Editing a minibinder against a Nudix hydrolase domain protein

An arginine on a target loop stands out at this site, met by both the backbone and an acidic side chain of a 75-residue helical minibinder. The target is a Nudix hydrolase domain-containing protein from Catellatospora chokoriensis. All structures and binding outcomes here are computed, not measured.

Target sequence: MTDADTPRSEPQSPPATTLAGVQRVFVIPVTTDRRLLLLRHDAGTHAYWTYPTMLRGTMRTDTGTIARRLVRQHLGIETDRTHLLGILEPTRGRPRSAIYTANLTQAATDILGTRAAETGRRPAMQALVVTAATLAALDVRPHEITALLCAGGDPAQFALTLPDLASGAEAPTTP

Starting binder: MDEEDRRLINELAAIISDDPEYAAHAIAEEIERGPEGEDALEEQLRIFLKKAGASPEEIDEYIRRMREVAERARR

Here is the predicted structure of the unmutated complex.
């Protein structure tokens, strides 16, 4: 009779001080074919893209739950594959914000096609190739998140190091 | 949403943010989420309007107008 290997049961949650004061959540949906699903906006004379986001509000909903809600709301997908990427400090008009990735289990065309069929209209989201050149050529807001992704200094660097070589419509590749 | 409602959203965005185009979009999205989005938006607008120098009376009036926009957007 040998000892039982007792697994440690420790709650795994972000430290309270790391998420203290966070009042906005951003999510970066990443597909299996290595695309970002971002919201496209036409502002008359130009286009820009945004990362899905929402205010946390007065409810004490944890930020990971908000990230999963954003994926469900915009894409119709239930997911538990979210990862806290980082925190944005407040600026004028934006509170302290948490940034999550959502590593989706489907290709972009499947997700957007299914969403279009469910809603009966073209999705507002657009699938973009994950390369520094693509992100630098577009106006993707807030710019602090885009800069982080382009610098490759975050846990989502994995997504940035897997460029979609099949995308021939992108800006010229950079080394 | 009508032109008067859009003008209010754009006005709020210009008061509170250095990126008013994005802020106006973010305000509109919170309104479209319904009552939960409205509550979250009110909390943040009170903070940002106070930092922008609005008086408590001005803040209350902006929030009231925002809530009316939200009601009209719900039909």
């Amino acid at each position: 009779m040998t000892d039982a290997d007792t697994p440690r049961s420790e709650p795994q949650s972000p430290p309270a001080t790391t998420l203290a004061g966070v009042q906005r959540v951003f999510v970066i949906p990443v597909t299996t074919d290595r695309r970002l699903l971002l919201l496209r906006h036409d502002a008359g004379t130009h286009a820009y893209w945004t990362y899905p986001t929402m205010l946390r509000g007065t409810m004490r909903t944890d930020t990971g739950t908000i990230a999963r809600r954003l994926v469900r709301q915009h894409l119709g997908i239930e997911t538990d594959r979210t990862h806290l990427l980082g925190i944005l400090e407040p600026t004028r008009g934006r509170p302290r914000s948490a940034i999550y990735t959502a590593n989706l289990t489907q290709a972009a065309t499947d997700i957007l096609g299914t969403r279009a069929a469910e809603t009966g209209r073209r999705p507002a989201m657009q699938a973009l190739v994950v390369t520094a050149a693509t992100l630098a050529a577009l106006d993707v807001r807030p710019h602090e998140i885009t800069a982080l992704l382009c610098a490759g200094g975050d846990p989502a660097q994995f997504a940035l190091t897997l460029p979609d070589l099949a995308s021939g419509a992108e800006a010229p590749t950079t080394p | 949403m009508d032109e008067e409602d859009r003008r209010l959203i754009n006005e709020l965005a210009a008061i509170i943010s250095d990126d008013p185009e994005y802020a106006a979009h973010a305000i509109a999205e919170e309104i479209e989420r319904g009552p939960e989005g409205e509550d979250a938006l009110e909390e943040q607008l009170r903070i940002f309007l106070k930092k922008a120098g609005a008086s408590p009376e001005e803040i209350d009036e902006y929030i009231r107008r925002m809530r009316e926009v939200a009601e009209r957007a719900r039909r």

That arginine is the target's Arg92, which forms a salt bridge with binder Asp18. Binder Asp19 and Glu21 pair with target Arg141, and binder Glu36 with target Arg69. Each mutant edits the binder and is compared with the parent sequence, the best design so far. Only an improved mutant's edits carry forward.

1. Q: How does D18Q+A40H affect predicted binding strength? A: It decreases sharply. In the parent, Asp18 pairs with target Arg92 and Ala40 rests against target Leu55; the mutant has no reliable placement. Lost charge or crowding by histidine could be responsible.

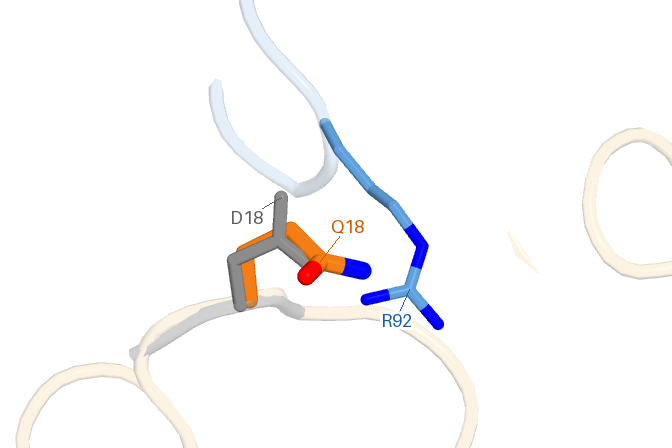
D18Q overlaid on the parent pose near target Arg92, with the old side chain gray, the new one orange and target residues blue. Here and below, any dashes link polar atoms that lie close in one sampled model; the text follows the consensus of the predictions, so the two can differ.

2. Q: Is F48M+E58K predicted to help, hurt or be neutral? A: It helps, and both edits enter the parent sequence. Phe48 lies against target Gly93, Arg94 and Pro95, while Met48 keeps Gly93 and Arg94. Position 58 makes no lasting target contact either way. Flexible methionine may suit the loop, but neither edit is tested alone.

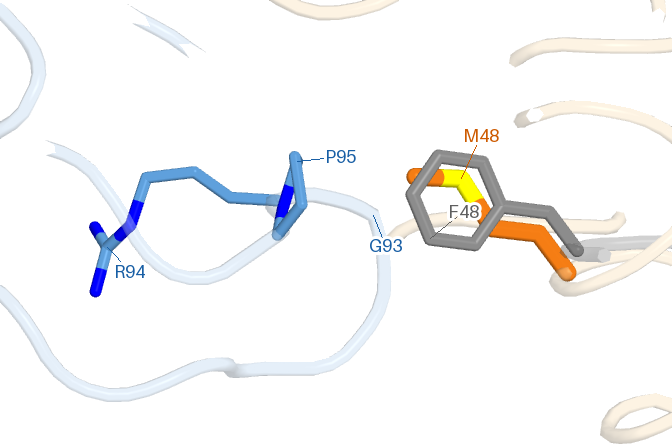
F48M beside target Gly93, Arg94 and Pro95.

3. Q: Would D19W+R33L be expected to bind less well than the parent sequence? A: Yes, far less well. Asp19's salt bridge to target Arg141 is removed, along with Arg33, which touches target Met54 and hydrogen-bonds to the Leu55 backbone. No dependable pose emerges, perhaps because hydrophobic replacements cannot supply these polar links.

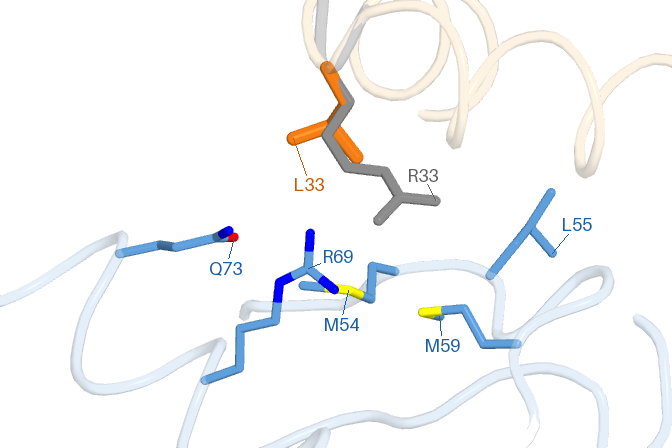
R33L overlaid on the parent pose near target Met54, Leu55 and Arg69.

4. Q: What affinity change is expected for E21A+E30A? A: None to speak of, so the parent stays. Glu21 engages target His46, Tyr48 and Arg141, and Glu30 hydrogen-bonds to the target's Leu55 backbone. Ala21 only grazes target Arg24 and Thr53, and Ala30 holds nothing steadily. The binder sits differently, so these glutamates may still matter in the original pose.

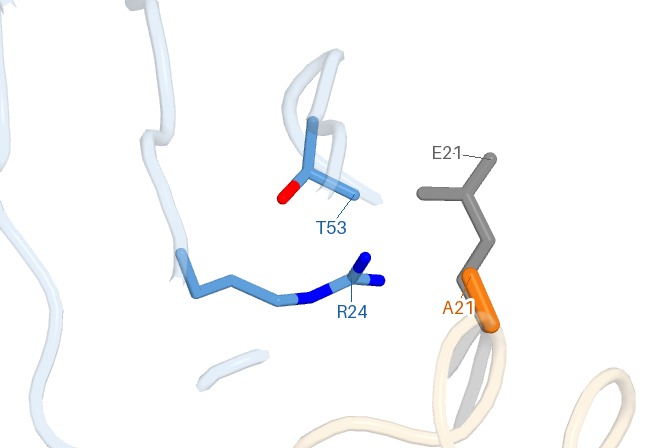
E21A near target Arg24 and Thr53, with the parent overlaid on the new pose.

5. Q: What does I16L+S17N do to predicted binding strength? A: It falls steeply. Ile16 shares a backbone hydrogen bond with target Gly93, and Ser17 brushes target Arg92 and Gly93. The mutant cannot be placed reliably, possibly because these modest changes reshape the end of the binder's first helix.

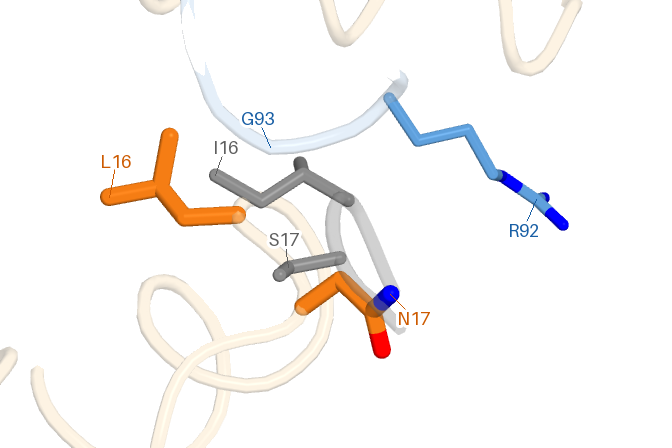
I16L+S17N beside target Arg92 and Gly93.

6. Q: Does D18M+Q44M help, hurt or leave modelled binding alone? A: It hurts badly. Methionine cannot reproduce Asp18's salt bridge to target Arg92, and Gln44, which lies against target Leu55 and Pro95, loses its amide. With no trustworthy pose, either edit may be at fault.

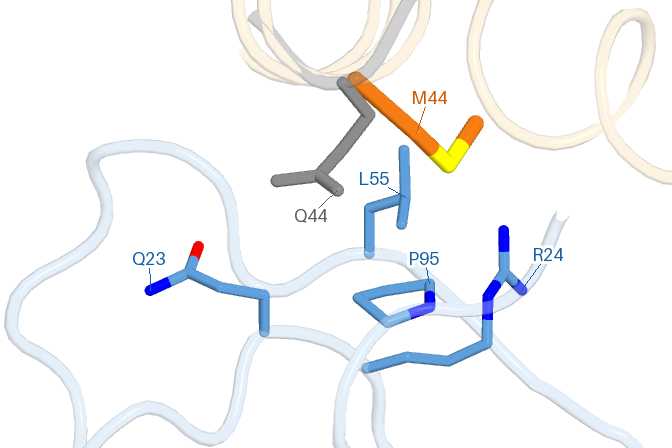
Q44M overlaid on the parent pose near target Leu55 and Pro95.

7. Q: Is D18W+E36V predicted to bind less well than the parent sequence? A: Yes, much less well. Asp18 and Glu36 pair with target Arg92 and Arg69 respectively, and Glu36 also touches target Met59. Removing both charges plausibly explains why no convincing pose remains.

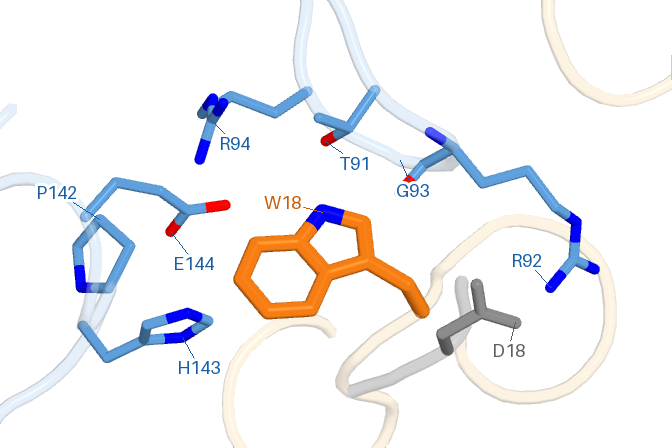
D18W overlaid on the parent pose near target Arg92, Pro142 and His143.

8. Q: What is the expected affinity change for I16Q+E36D? A: A large decrease. Gln16 keeps the backbone bond to target Gly93, but Asp36 loses target Arg69 and Met59. Binder Glu30 gains target Met54, while binder Met48 leaves target Arg94. Aspartate retains the charge at position 36 but seems too short to reach.

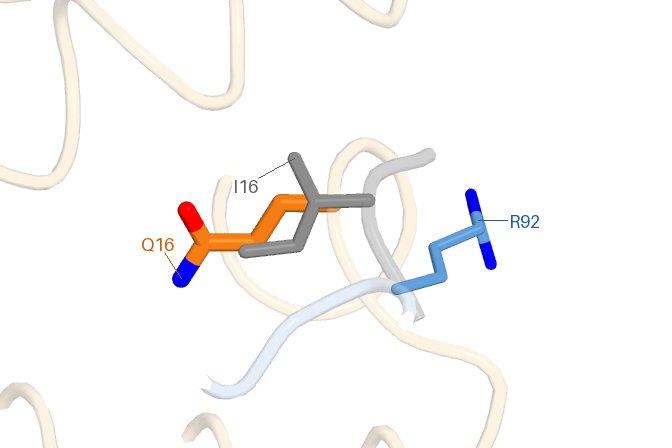
I16Q beside target Arg92.

9. Q: What impact does E29Y+Q44L have on computed binding strength? A: It drops greatly. Where Glu29 only skims the target, Tyr29 meets target Met54 and His74 and hydrogen-bonds to Gln73. Leu44 retains target Leu55 and Pro95, though binder Tyr22 leaves target Arg141. These contacts do not readily explain so large a loss.

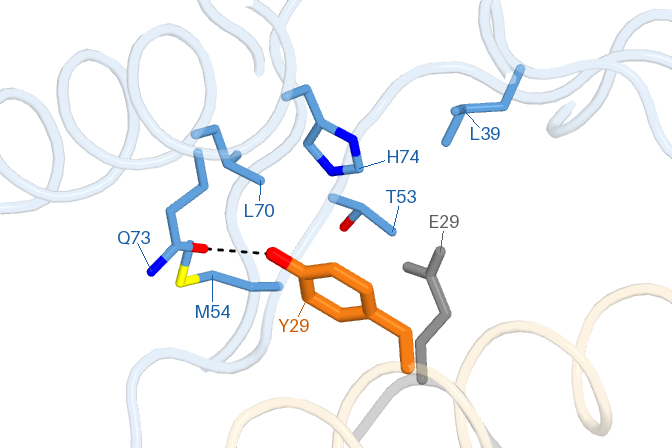
E29Y among target Met54, Gln73 and His74.

10. Q: How does I16D+E36D rate in prediction: helpful, harmful or neutral? A: Harmful. Asp16 keeps the backbone bond to target Gly93 and adds a salt bridge to Arg92, while Asp36 again loses target Arg69 and Met59. Binder Ile15, Gln44 and Met48 also shed contacts. The setback is milder than with I16Q+E36D, suggesting that the new bridge partly compensates.

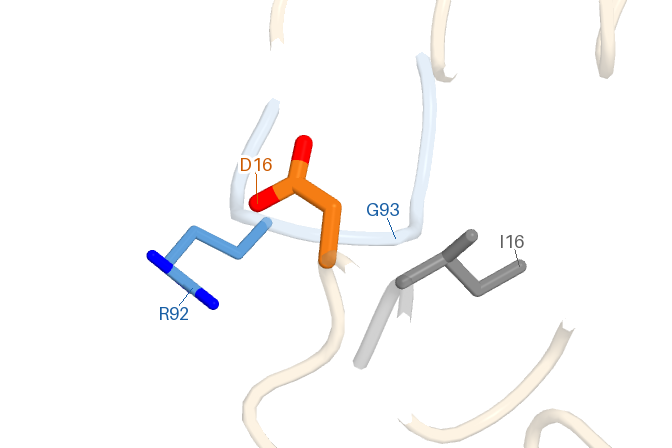
I16D beside target Arg92 and Gly93.

11. Q: Would I16N+Q44Y bind less well than the parent sequence, as modelled? A: Yes, by a wide margin. Asn16 preserves the backbone bond to target Gly93. Tyr44 keeps target Leu55 and Pro95 and adds a hydrogen bond to the Gly93 backbone. However, binder Met48 loses target Gly93 and Arg94, and binder Glu21 loses target His46. The tyrosine ring may displace the methionine.

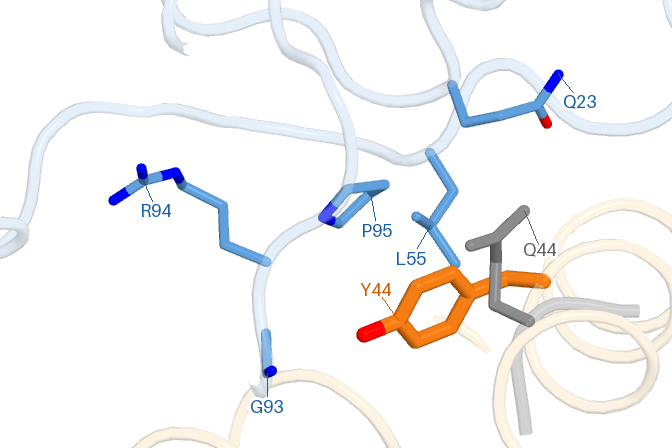
Q44Y beside target Leu55, Gly93 and Pro95.

12. Q: What change in affinity is expected from I15L+Q44Y? A: A large decrease. Leu15 keeps Ile15's backbone hydrogen bond to target Arg92, and binder Arg33 gains a bond to target Gln73. Again Tyr44 bonds to target Gly93 while binder Met48 leaves that loop, which supports crowding without proving it.

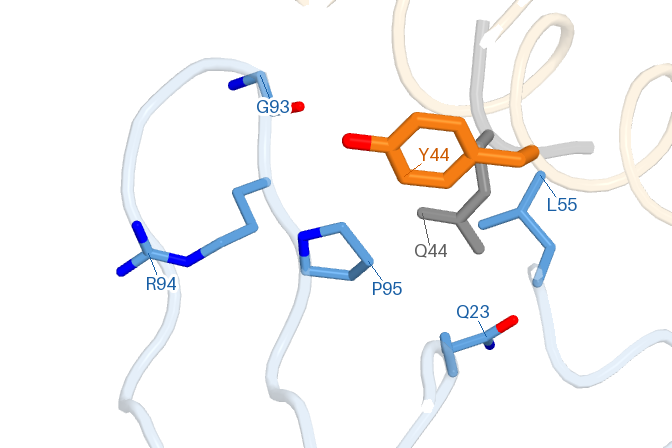
Q44Y with target Leu55, Gly93, Arg94 and Pro95.

13. Q: How does predicted binding strength respond to I15A+D18E? A: It decreases. Ala15 loses the backbone hydrogen bond to target Arg92, and Glu18 touches that arginine without Asp18's salt bridge. Geometry appears to matter here as well as charge.

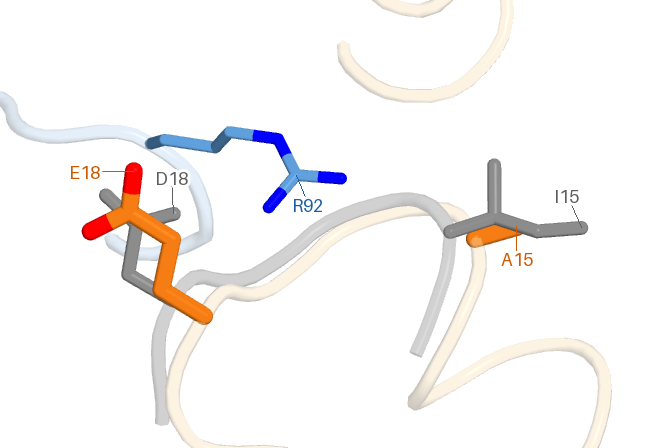
I15A+D18E around target Arg92.

14. Q: Is I16V+D18N expected to help, hurt or make no difference? A: It hurts. Val16 keeps the backbone bond to target Gly93, Asn18 trades the salt bridge with target Arg92 for a hydrogen bond, and binder Met48 loses target Arg94. A neutral amide is probably an incomplete substitute for aspartate.

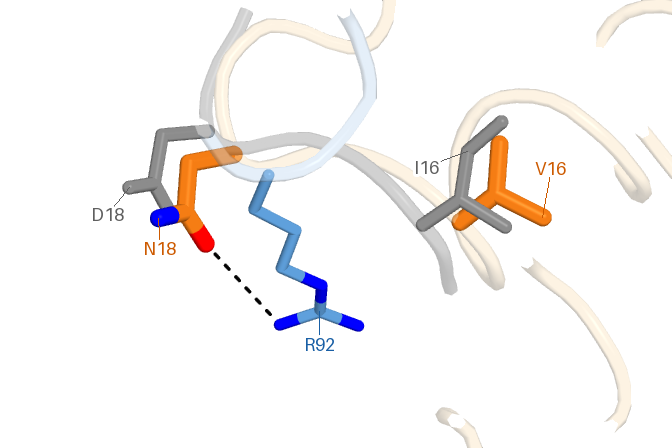
I16V+D18N around target Arg92.

15. Q: Is E21F+H25R computed to bind less well than the parent sequence? A: Yes, far less well. Phenylalanine cannot make Glu21's polar bonds to target His46 and Arg141, and replacing His25, which rests on target His41, brings positive charge toward an arginine-rich surface. Either could explain the lack of a credible pose.

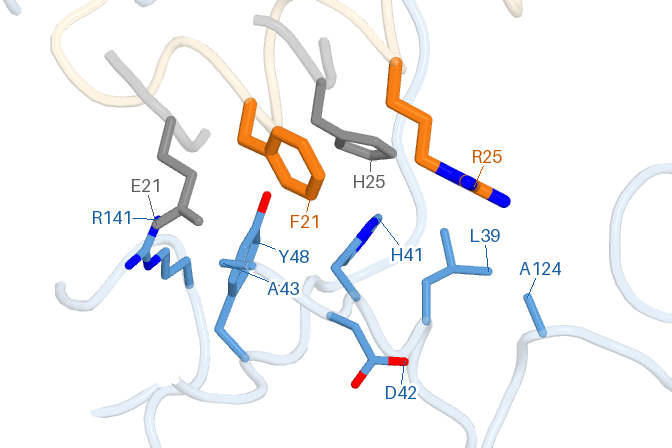
E21F+H25R near target His41, Tyr48 and Arg141.

16. Q: What is the expected affinity change for A26L+I63V? A: A large increase, and both edits join the parent sequence. Ala26 scarcely reaches target Arg24, whereas Leu26 packs against it. Position 63 has no persistent target contact before or after. Leucine plausibly fills space along the arginine's hydrocarbon stem, although Val63 could contribute through the binder's fold.

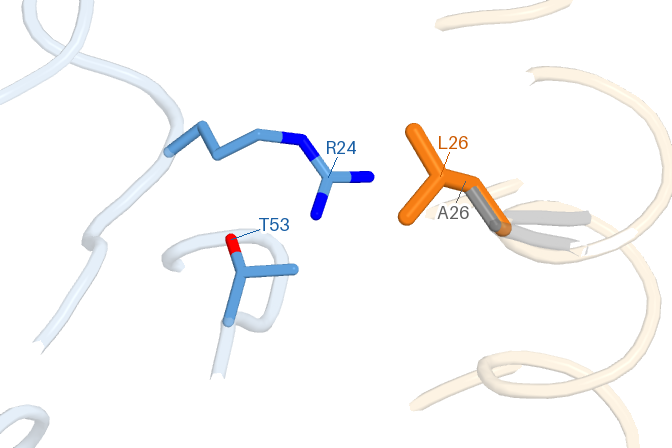
A26L beside target Arg24 and Thr53.

17. Q: How does E21A+R33D alter predicted binding strength? A: It decreases sharply. Ala21 gives up target His46, Tyr48 and Arg141. Arg33, despite sitting near the like-charged target Arg69, holds target Met54 and Leu55; Asp33 pairs with target Arg122 instead. Binder Leu26 also loses target Arg24. The new bridge apparently cannot repay these losses.

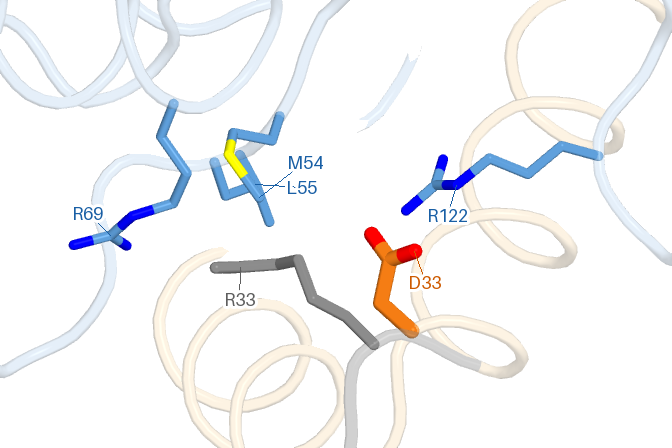
R33D among target Met54, Leu55, Arg69 and Arg122.

18. Q: Does E21Y+E36L help, hurt or leave predicted binding unchanged? A: It hurts. The binder shifts, with Tyr21 exchanging Glu21's partners for target Leu39, His41, Thr50, Thr53 and Pro123, and Leu36 losing the bridge to target Arg69. Broad aromatic packing seems not to replace the charge pairs.

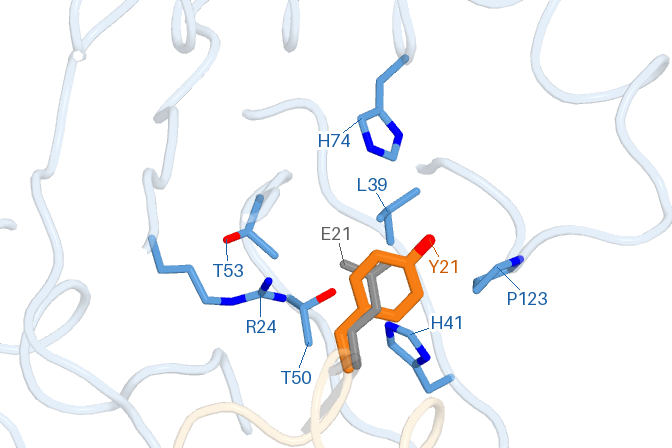
E21Y near target Leu39, His41 and Thr50, with the parent overlaid on the new pose.

The best design overall carries A26L+F48M+E58K+I63V. It is predicted to bind far better than the start, with a confidently modelled interface.

Final binder: MDEEDRRLINELAAIISDDPEYAAHLIAEEIERGPEGEDALEEQLRIMLKKAGASPEKIDEYVRRMREVAERARR

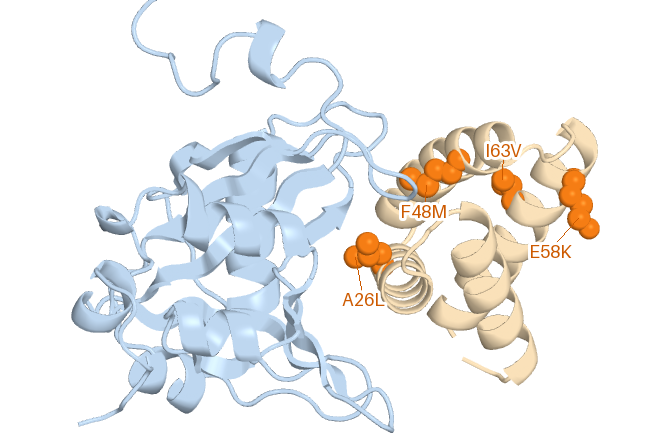
The final complex, with the target pale blue, the binder pale orange and side chains that differ from the start as orange spheres.

What does this target want? The predictions favor acidic binder side chains of the proper reach facing its arginines: Asp18 for target Arg92, Asp19 and Glu21 for target Arg141, and Glu36 for target Arg69. They also favor keeping binder Ile15, Ile16 and Ser17, whose backbone grips the target's loop at Arg92 and Gly93.

Around these anchors, they favor binder Leu26 against target Arg24, binder Met48 against target Gly93, and binder Gln44 against target Leu55 and Pro95. Binder Tyr22 and His25 supply rings against target Thr50 and His41, while binder Glu30 and Arg33 hydrogen-bond to the target's Leu55 backbone.

Mutants that neutralize or resize the anchoring acids, or put hydrophobic or aromatic residues at binder position 44, are predicted to fare worse, even when they add contacts. The exception, E21A+E30A, only breaks even, in another pose. Because the edits come in pairs, each single-position preference remains an inference.